The binder covers a stretch of β-sheet on holo-[acyl-carrier-protein] synthase from Gammaproteobacteria, a surface that mixes hydrophobic side chains with serine, threonine and acidic residues. It is a 77-residue minibinder that lays two helices and a C-terminal loop against these strands. All structures and binding outcomes here are computed, not measured.

Target sequence: MIAGIGTDIASIARFKKILERRSDTFARRILTDSELSIFQSHPQQAAWLAKRFAAKEAASKALGTGIGKVSFQHLETFSDELGAPHMRFLGYALELQTERGIKAIHLSLSDEIEHALAFVVLEC

Starting binder sequence: DDDDDDDPGDSEALKRIKRLLLRQFKLFARKLGLDDDKDSPPYKRFRRMFKKQLRIIMRQLRRAGIESIPPGVEVSQ

Folding the sequences together gives this model.
Amino acid sequence: MIAGIGTDIASIARFKKILERRSDTFARRILTDSELSIFQSHPQQAAWLAKRFAAKEAASKALGTGIGKVSFQHLETFSDELGAPHMRFLGYALELQTERGIKAIHLSLSDEIEHALAFVVLEC
Amino acid sequence: DDDDDDDPGDSEALKRIKRLLLRQFKLFARKLGLDDDKDSPPYKRFRRMFKKQLRIIMRQLRRAGIESIPPGVEVSQ
């Protein structure tokens, strides 16, 4: 059964401009500590950050909340051993996941250089 | 031209999810300013990227055995 569906798209060029202004504060607002450690040494920081932003926006839309009480810090991405992207919920997002019986978070992220496209489907 | 990634055994739930996600293509193309020239290289690159990600998520949902979607579920804006 599907508990929610969310999508988002973001311009990678916009994130490139933001990062040129030395916006480590911006990246820290979007990324968890685990994600930030990967971001800081990543060869394609703007693309990587834009993808995580799109993934988290899509997840918040799939929850029906948007970003607010469900924060960027509650929506952590990680990669498996094959490099495929996944998401886990923390904090208030985890509370909603438990209350709604969400058992799987399905994520699709683009691998293109112009746009970050994310699909999130929540299974209960 | 979109039919080559269809599974003829897909449930009505999977077909509805696919239709809901396909509606996002037009909205995103407009948001990106690409829908004025559907033969343009940027539009074609976006369409190809969108279709690739759609196939990926639909395969995940098919493998998960999704059989139902509540009537009121929409893609949130």

The first mutant, Gln77Asn, is classed as neutral for predicted affinity. Both amides only graze target Lys61 from the binder's C-terminus, so shortening the side chain has little to disturb. Binder Ser76 gains a backbone hydrogen bond with target Ile5, but the starting design stays.

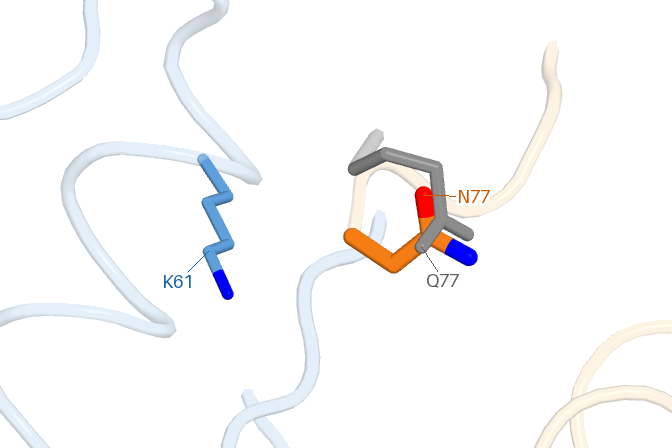
Gln77Asn near target Lys61, with the old side chain in gray, the new one in orange and the target in blue. Each close-up shows one of several predicted models, with close polar atoms joined by dashes; a bond that most other predictions lack is treated as absent in the text.

Carrying Phe28Trp, the binder is predicted to bind better than the starting design. In helix 1, phenylalanine rests against target Thr7, Asp8, Ile9 and Leu117; tryptophan keeps these and reaches Phe119, so its larger ring probably covers the sheet more fully. Elsewhere, binder Ser76 gains the backbone bond with target Ile5, and binder Leu32 leaves target Ile9. The change is kept.

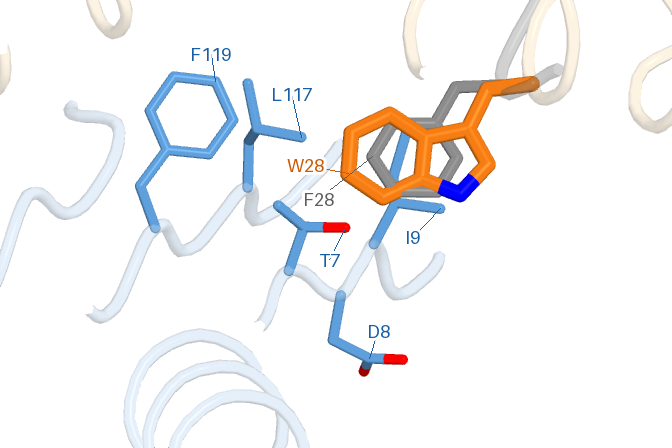
Phe28Trp with target Thr7, Asp8, Ile9, Leu117 and Phe119.

The binder with Ser68Ile is predicted to underperform the best design so far. This loop serine pairs its backbone with that of target Ile2, whereas the mutant cannot be placed reliably. A bulky, β-branched side chain may disfavor the pairing, though that is conjecture. Serine stays.

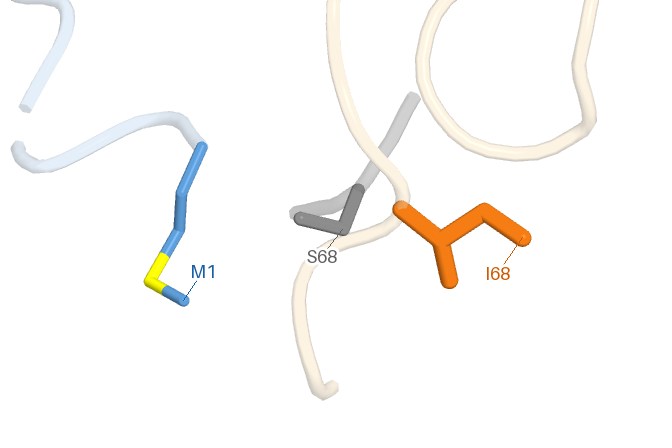
Ser68Ile, overlaid on the earlier design's pose, beside target Met1.

The Val73Arg mutant is classed as strongly reducing predicted affinity and is dropped. Valine in the binder's loop makes a hydrophobic contact with target Ile5. The arginine model has no dependable binding position, but a long, charged side chain plausibly suits this nonpolar spot poorly.

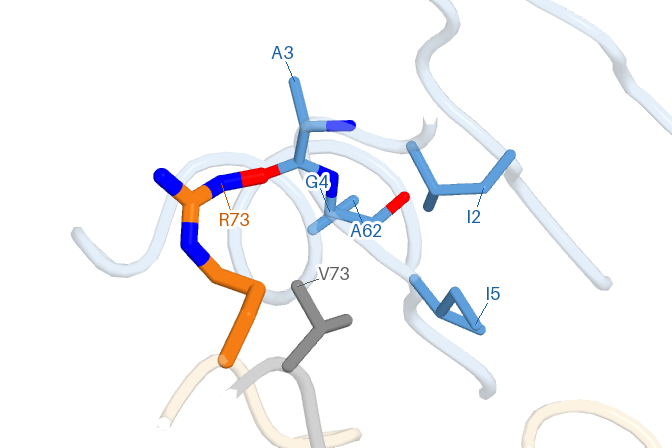
Val73Arg with target Ile2, Ala3, Gly4, Ile5 and Ala62.

Carrying Gln53Asn, the binder is predicted to bind far better than the best design so far. Glutamine in helix 2 hydrogen-bonds to target Ser108 and lies against Leu109, Ser110, Leu117 and Phe119. Asparagine retains these partners and adds hydrogen bonds to the target backbone from Ser108 through Ser110 and to the Ser110 side chain. Being a methylene shorter, it seems to fit more snugly between helix and strand.

Binder Trp28 also trades its packing against target Thr7, Leu117 and Phe119 for a hydrogen bond to Thr7, while binder Leu32 regains target Ile9 and binder Arg45 meets target Glu112. Asn53 is carried forward with Trp28.

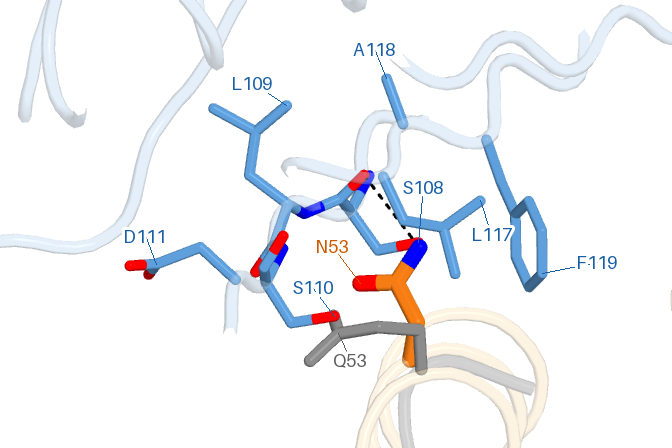
Gln53Asn with target Ser108 to Asp111 and Leu117 to Phe119.

The binder with Leu20Met falls short of the best design so far in predicted binding, so leucine stays. Either side chain at this helix 1 position only brushes target Ile5, and the contacts do not explain the loss.

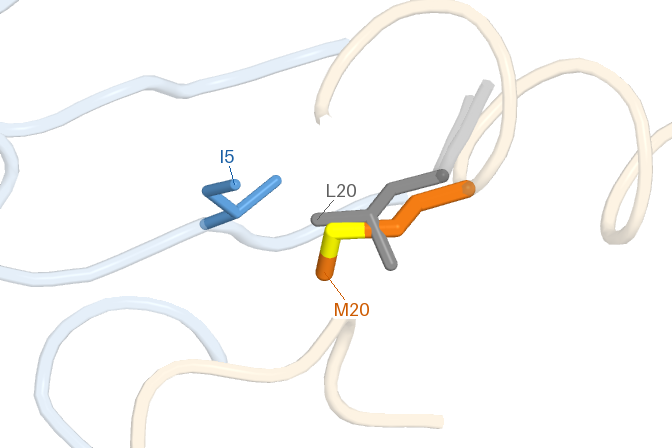
Leu20Met beside target Ile5.

For the Ile57Leu mutant, the computed classification is affinity-reducing. Isoleucine in helix 2 spans target His106, Leu107, Ser108, Phe119 and Val121, but leucine holds only Phe119 and Val121. Binder Ile17 also loses target Ile5, and binder Gln24 and Trp28 lose their hydrogen bonds to target Thr7. Since the isomers are equal in size, shape is the likely cause. Isoleucine is retained.

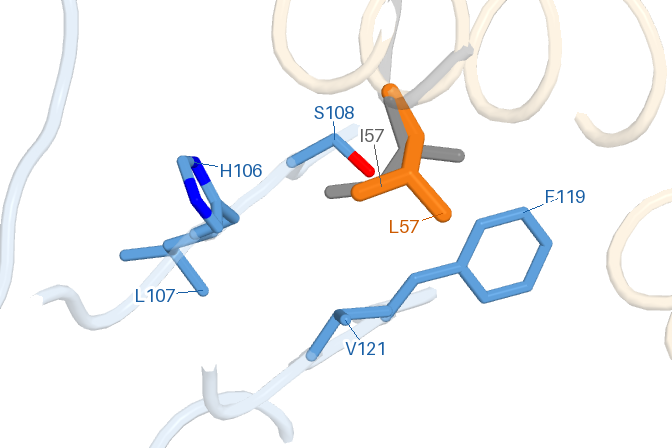
Ile57Leu with target His106, Leu107, Ser108, Phe119 and Val121.

Carrying Val75Tyr, the binder is expected to bind far worse than the best design so far. The loop residue still touches target Ile5, but binder Gln24 and Trp28 lose their hydrogen bonds to target Thr7, and binder Leu32 leaves target Ile9. Trp28 instead settles against target Thr7, Leu117 and Phe119. The large phenol ring may crowd the area where loop and helix 1 meet the sheet. Valine stays.

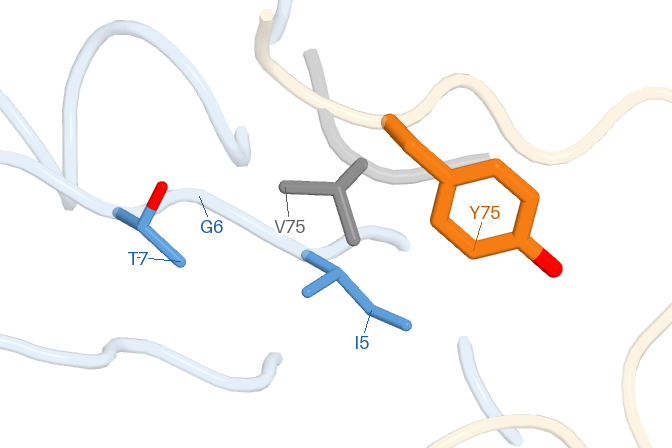
Val75Tyr with target Ile5, Gly6 and Thr7.

The binder with Gln77Asn, now alongside Trp28 and Asn53, matches the best design so far in predicted binding. A glancing contact with target Lys61 becomes a hydrogen bond from the binder's backbone. Target Thr7 gains contacts with binder Val75 and Ser76 but loses its bond to binder Gln24. These shifts may offset one another, and the change is not kept.

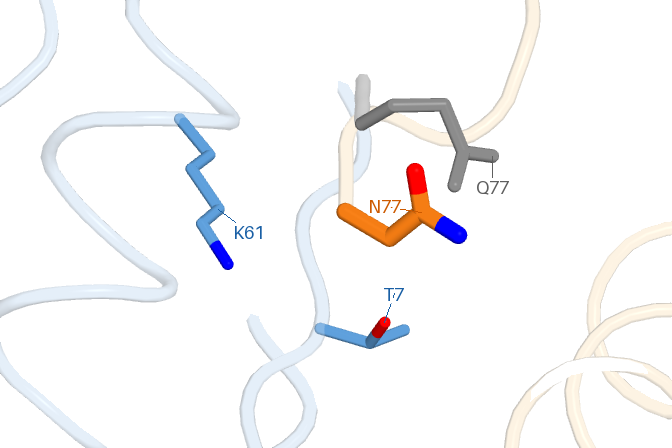
Gln77Asn with target Thr7 and Lys61.

The Phe50Trp mutant is classed as neutral for predicted affinity. From helix 2, either ring covers target Leu117 and Phe119, although binder Leu32 loses target Ile9 in the mutant. The extra bulk appears tolerated but finds no new partner, and phenylalanine stays.

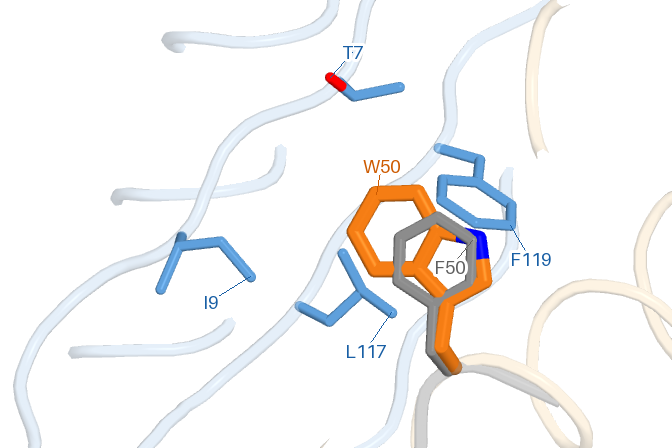
Phe50Trp with target Thr7, Ile9, Leu117 and Phe119.

Carrying Asp7Val, the binder is predicted to bind like the best design so far. Neither residue makes lasting contact with the target from the acidic N-terminal loop, which probably explains why removing the charge matters little. Aspartate remains.

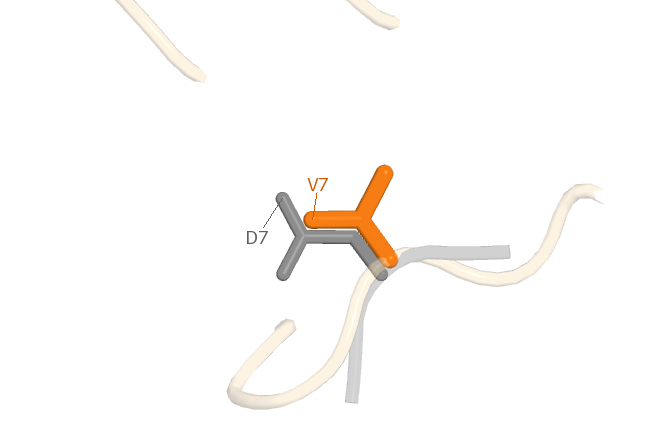
Asp7Val, with no target residue near enough to draw.

The binder with Asn53Thr is predicted to match the best design so far. Threonine keeps hydrogen bonds to target Ser108 and Ser110 and contact with Leu117 and Phe119, but lacks asparagine's bonds to the target backbone. Binder Trp28 swaps its hydrogen bond for packing against target Thr7 and Leu117, binder Val75 reaches target Thr7, and binder Leu32 loses target Ile9. The tie suggests that a compact polar side chain matters more than asparagine's full bonding network. Asparagine stays.

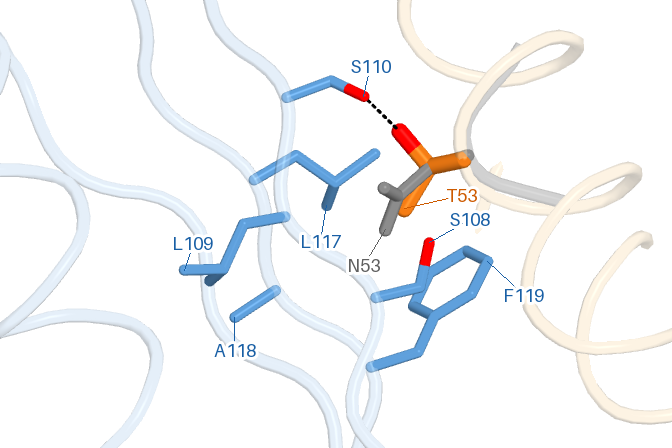
Asn53Thr with target Ser108 to Ser110 and Leu117 to Phe119.

For the Ile56Thr mutant, the computed classification is affinity-neutral. Both β-branched residues lean on target Ser108 from helix 2, so this contact apparently does not need the larger, more hydrophobic one. The change is set aside.

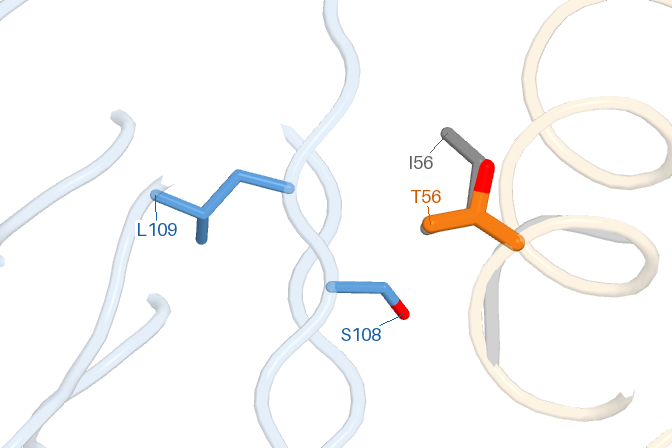
Ile56Thr beside target Ser108 and Leu109.

Carrying Pro70Arg, the binder is expected to bind about as well as the best design so far. Arginine preserves the loop's contact with target Met1, reaches Ala3 and pairs its backbone with target Ile2. Binder Val73 adds target Ala3 and Gly4, while binder Ser76 loses its backbone bond with target Ile5. The loop seems to redistribute its contacts, and proline is retained.

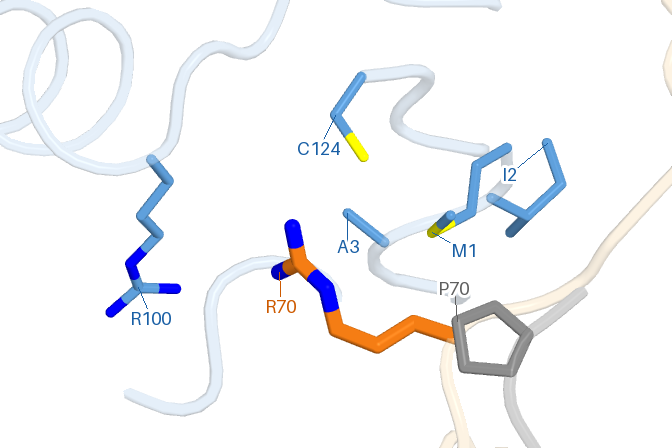
Pro70Arg with target Met1, Ile2, Ala3, Arg100 and Cys124.

The binder with Ser76Leu is level with the best design so far in predicted binding. Leucine still lies against target Lys61 but gives up serine's hydrogen bonds to the backbone of target Ile5 and Lys61. Those bonds near the loop's end may be worth little, or a new contact between binder Val75 and target Thr7 may compensate. Serine stays.

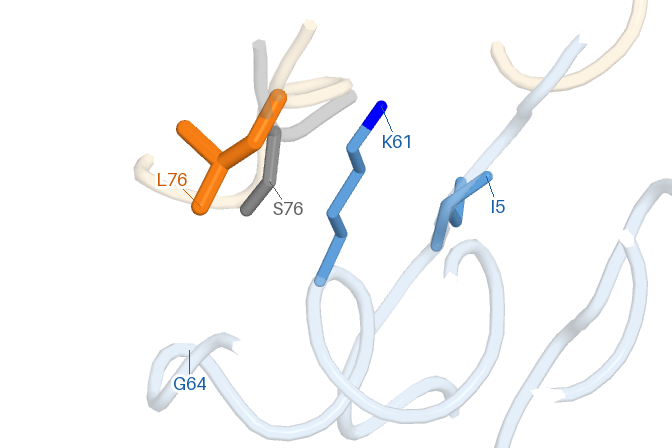
Ser76Leu with target Ile5, Lys61 and Gly64.

The Ile57Val mutant is classed as reducing predicted affinity and is discarded. Valine keeps target Phe119 but loses His106, Leu107, Ser108 and Val121. Together with the leucine result, this suggests that the helix 2 site needs both isoleucine's β-branch and its reach.

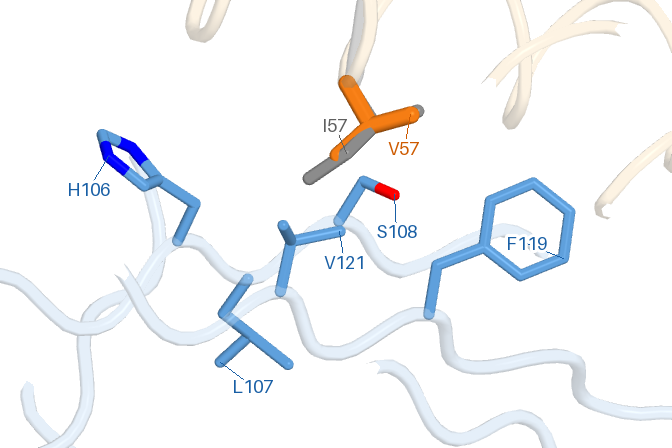
Ile57Val with target His106, Leu107, Ser108, Phe119 and Val121.

Carrying Gln77Lys, the binder is predicted to bind like the best design so far. Lysine, like glutamine, only skims target Lys61, probably too loosely for the like charges to matter. The change is not adopted.

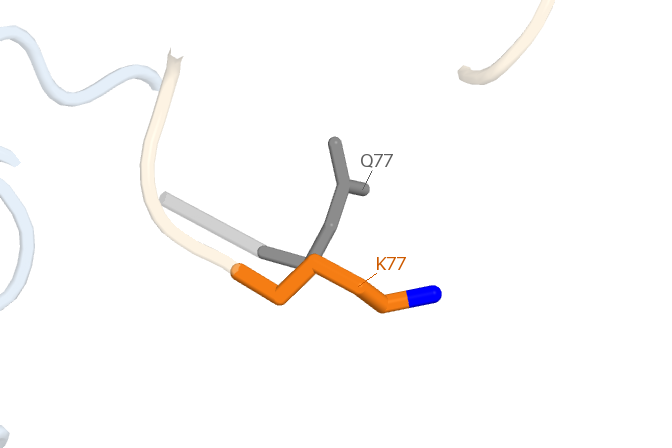
Gln77Lys, with no target residue within drawing distance.

The best design overall carries Phe28Trp and Gln53Asn. It is predicted to bind far better than the starting design, and its interface is modelled with confidence.

Final binder sequence: DDDDDDDPGDSEALKRIKRLLLRQFKLWARKLGLDDDKDSPPYKRFRRMFKKNLRIIMRQLRRAGIESIPPGVEVSQ

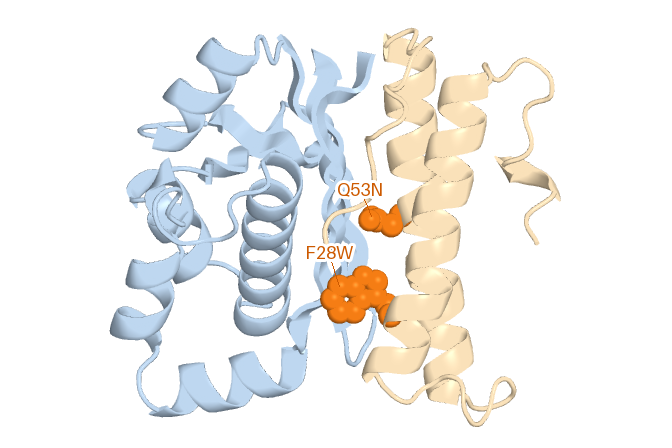
The whole final complex, with the target in pale blue, the binder in pale orange and the Phe28Trp and Gln53Asn side chains as orange spheres.

Against this target, the predictions favor closely sized side chains on helix 2. Binder position 53 does best with a short polar residue, asparagine or threonine, facing target Ser108 and Ser110. Position 57 prefers isoleucine, which bridges from the target's His106 strand to Phe119 and Val121, while position 50 accepts phenylalanine or tryptophan over target Leu117 and Phe119. On helix 1, tryptophan is favored at position 28, beside target Thr7 to Ile9. Binder Ile17, Leu21, Phe46, Met49 and Leu61 add hydrophobic cover, and binder Arg45 forms salt bridges with target Glu112 and Glu114, though none of these was varied.

In the binder's loop, the predictions favor serine at 68 beside target Ile2 and small hydrophobic valines at 73 and 75 against target Ile5. Binder positions 7, 56, 70, 76 and 77 tolerate the changes tried without benefiting from them. The changes most worth avoiding are arginine at 73 and tyrosine at 75, followed by leucine or valine at 57, isoleucine at 68 and methionine at 20.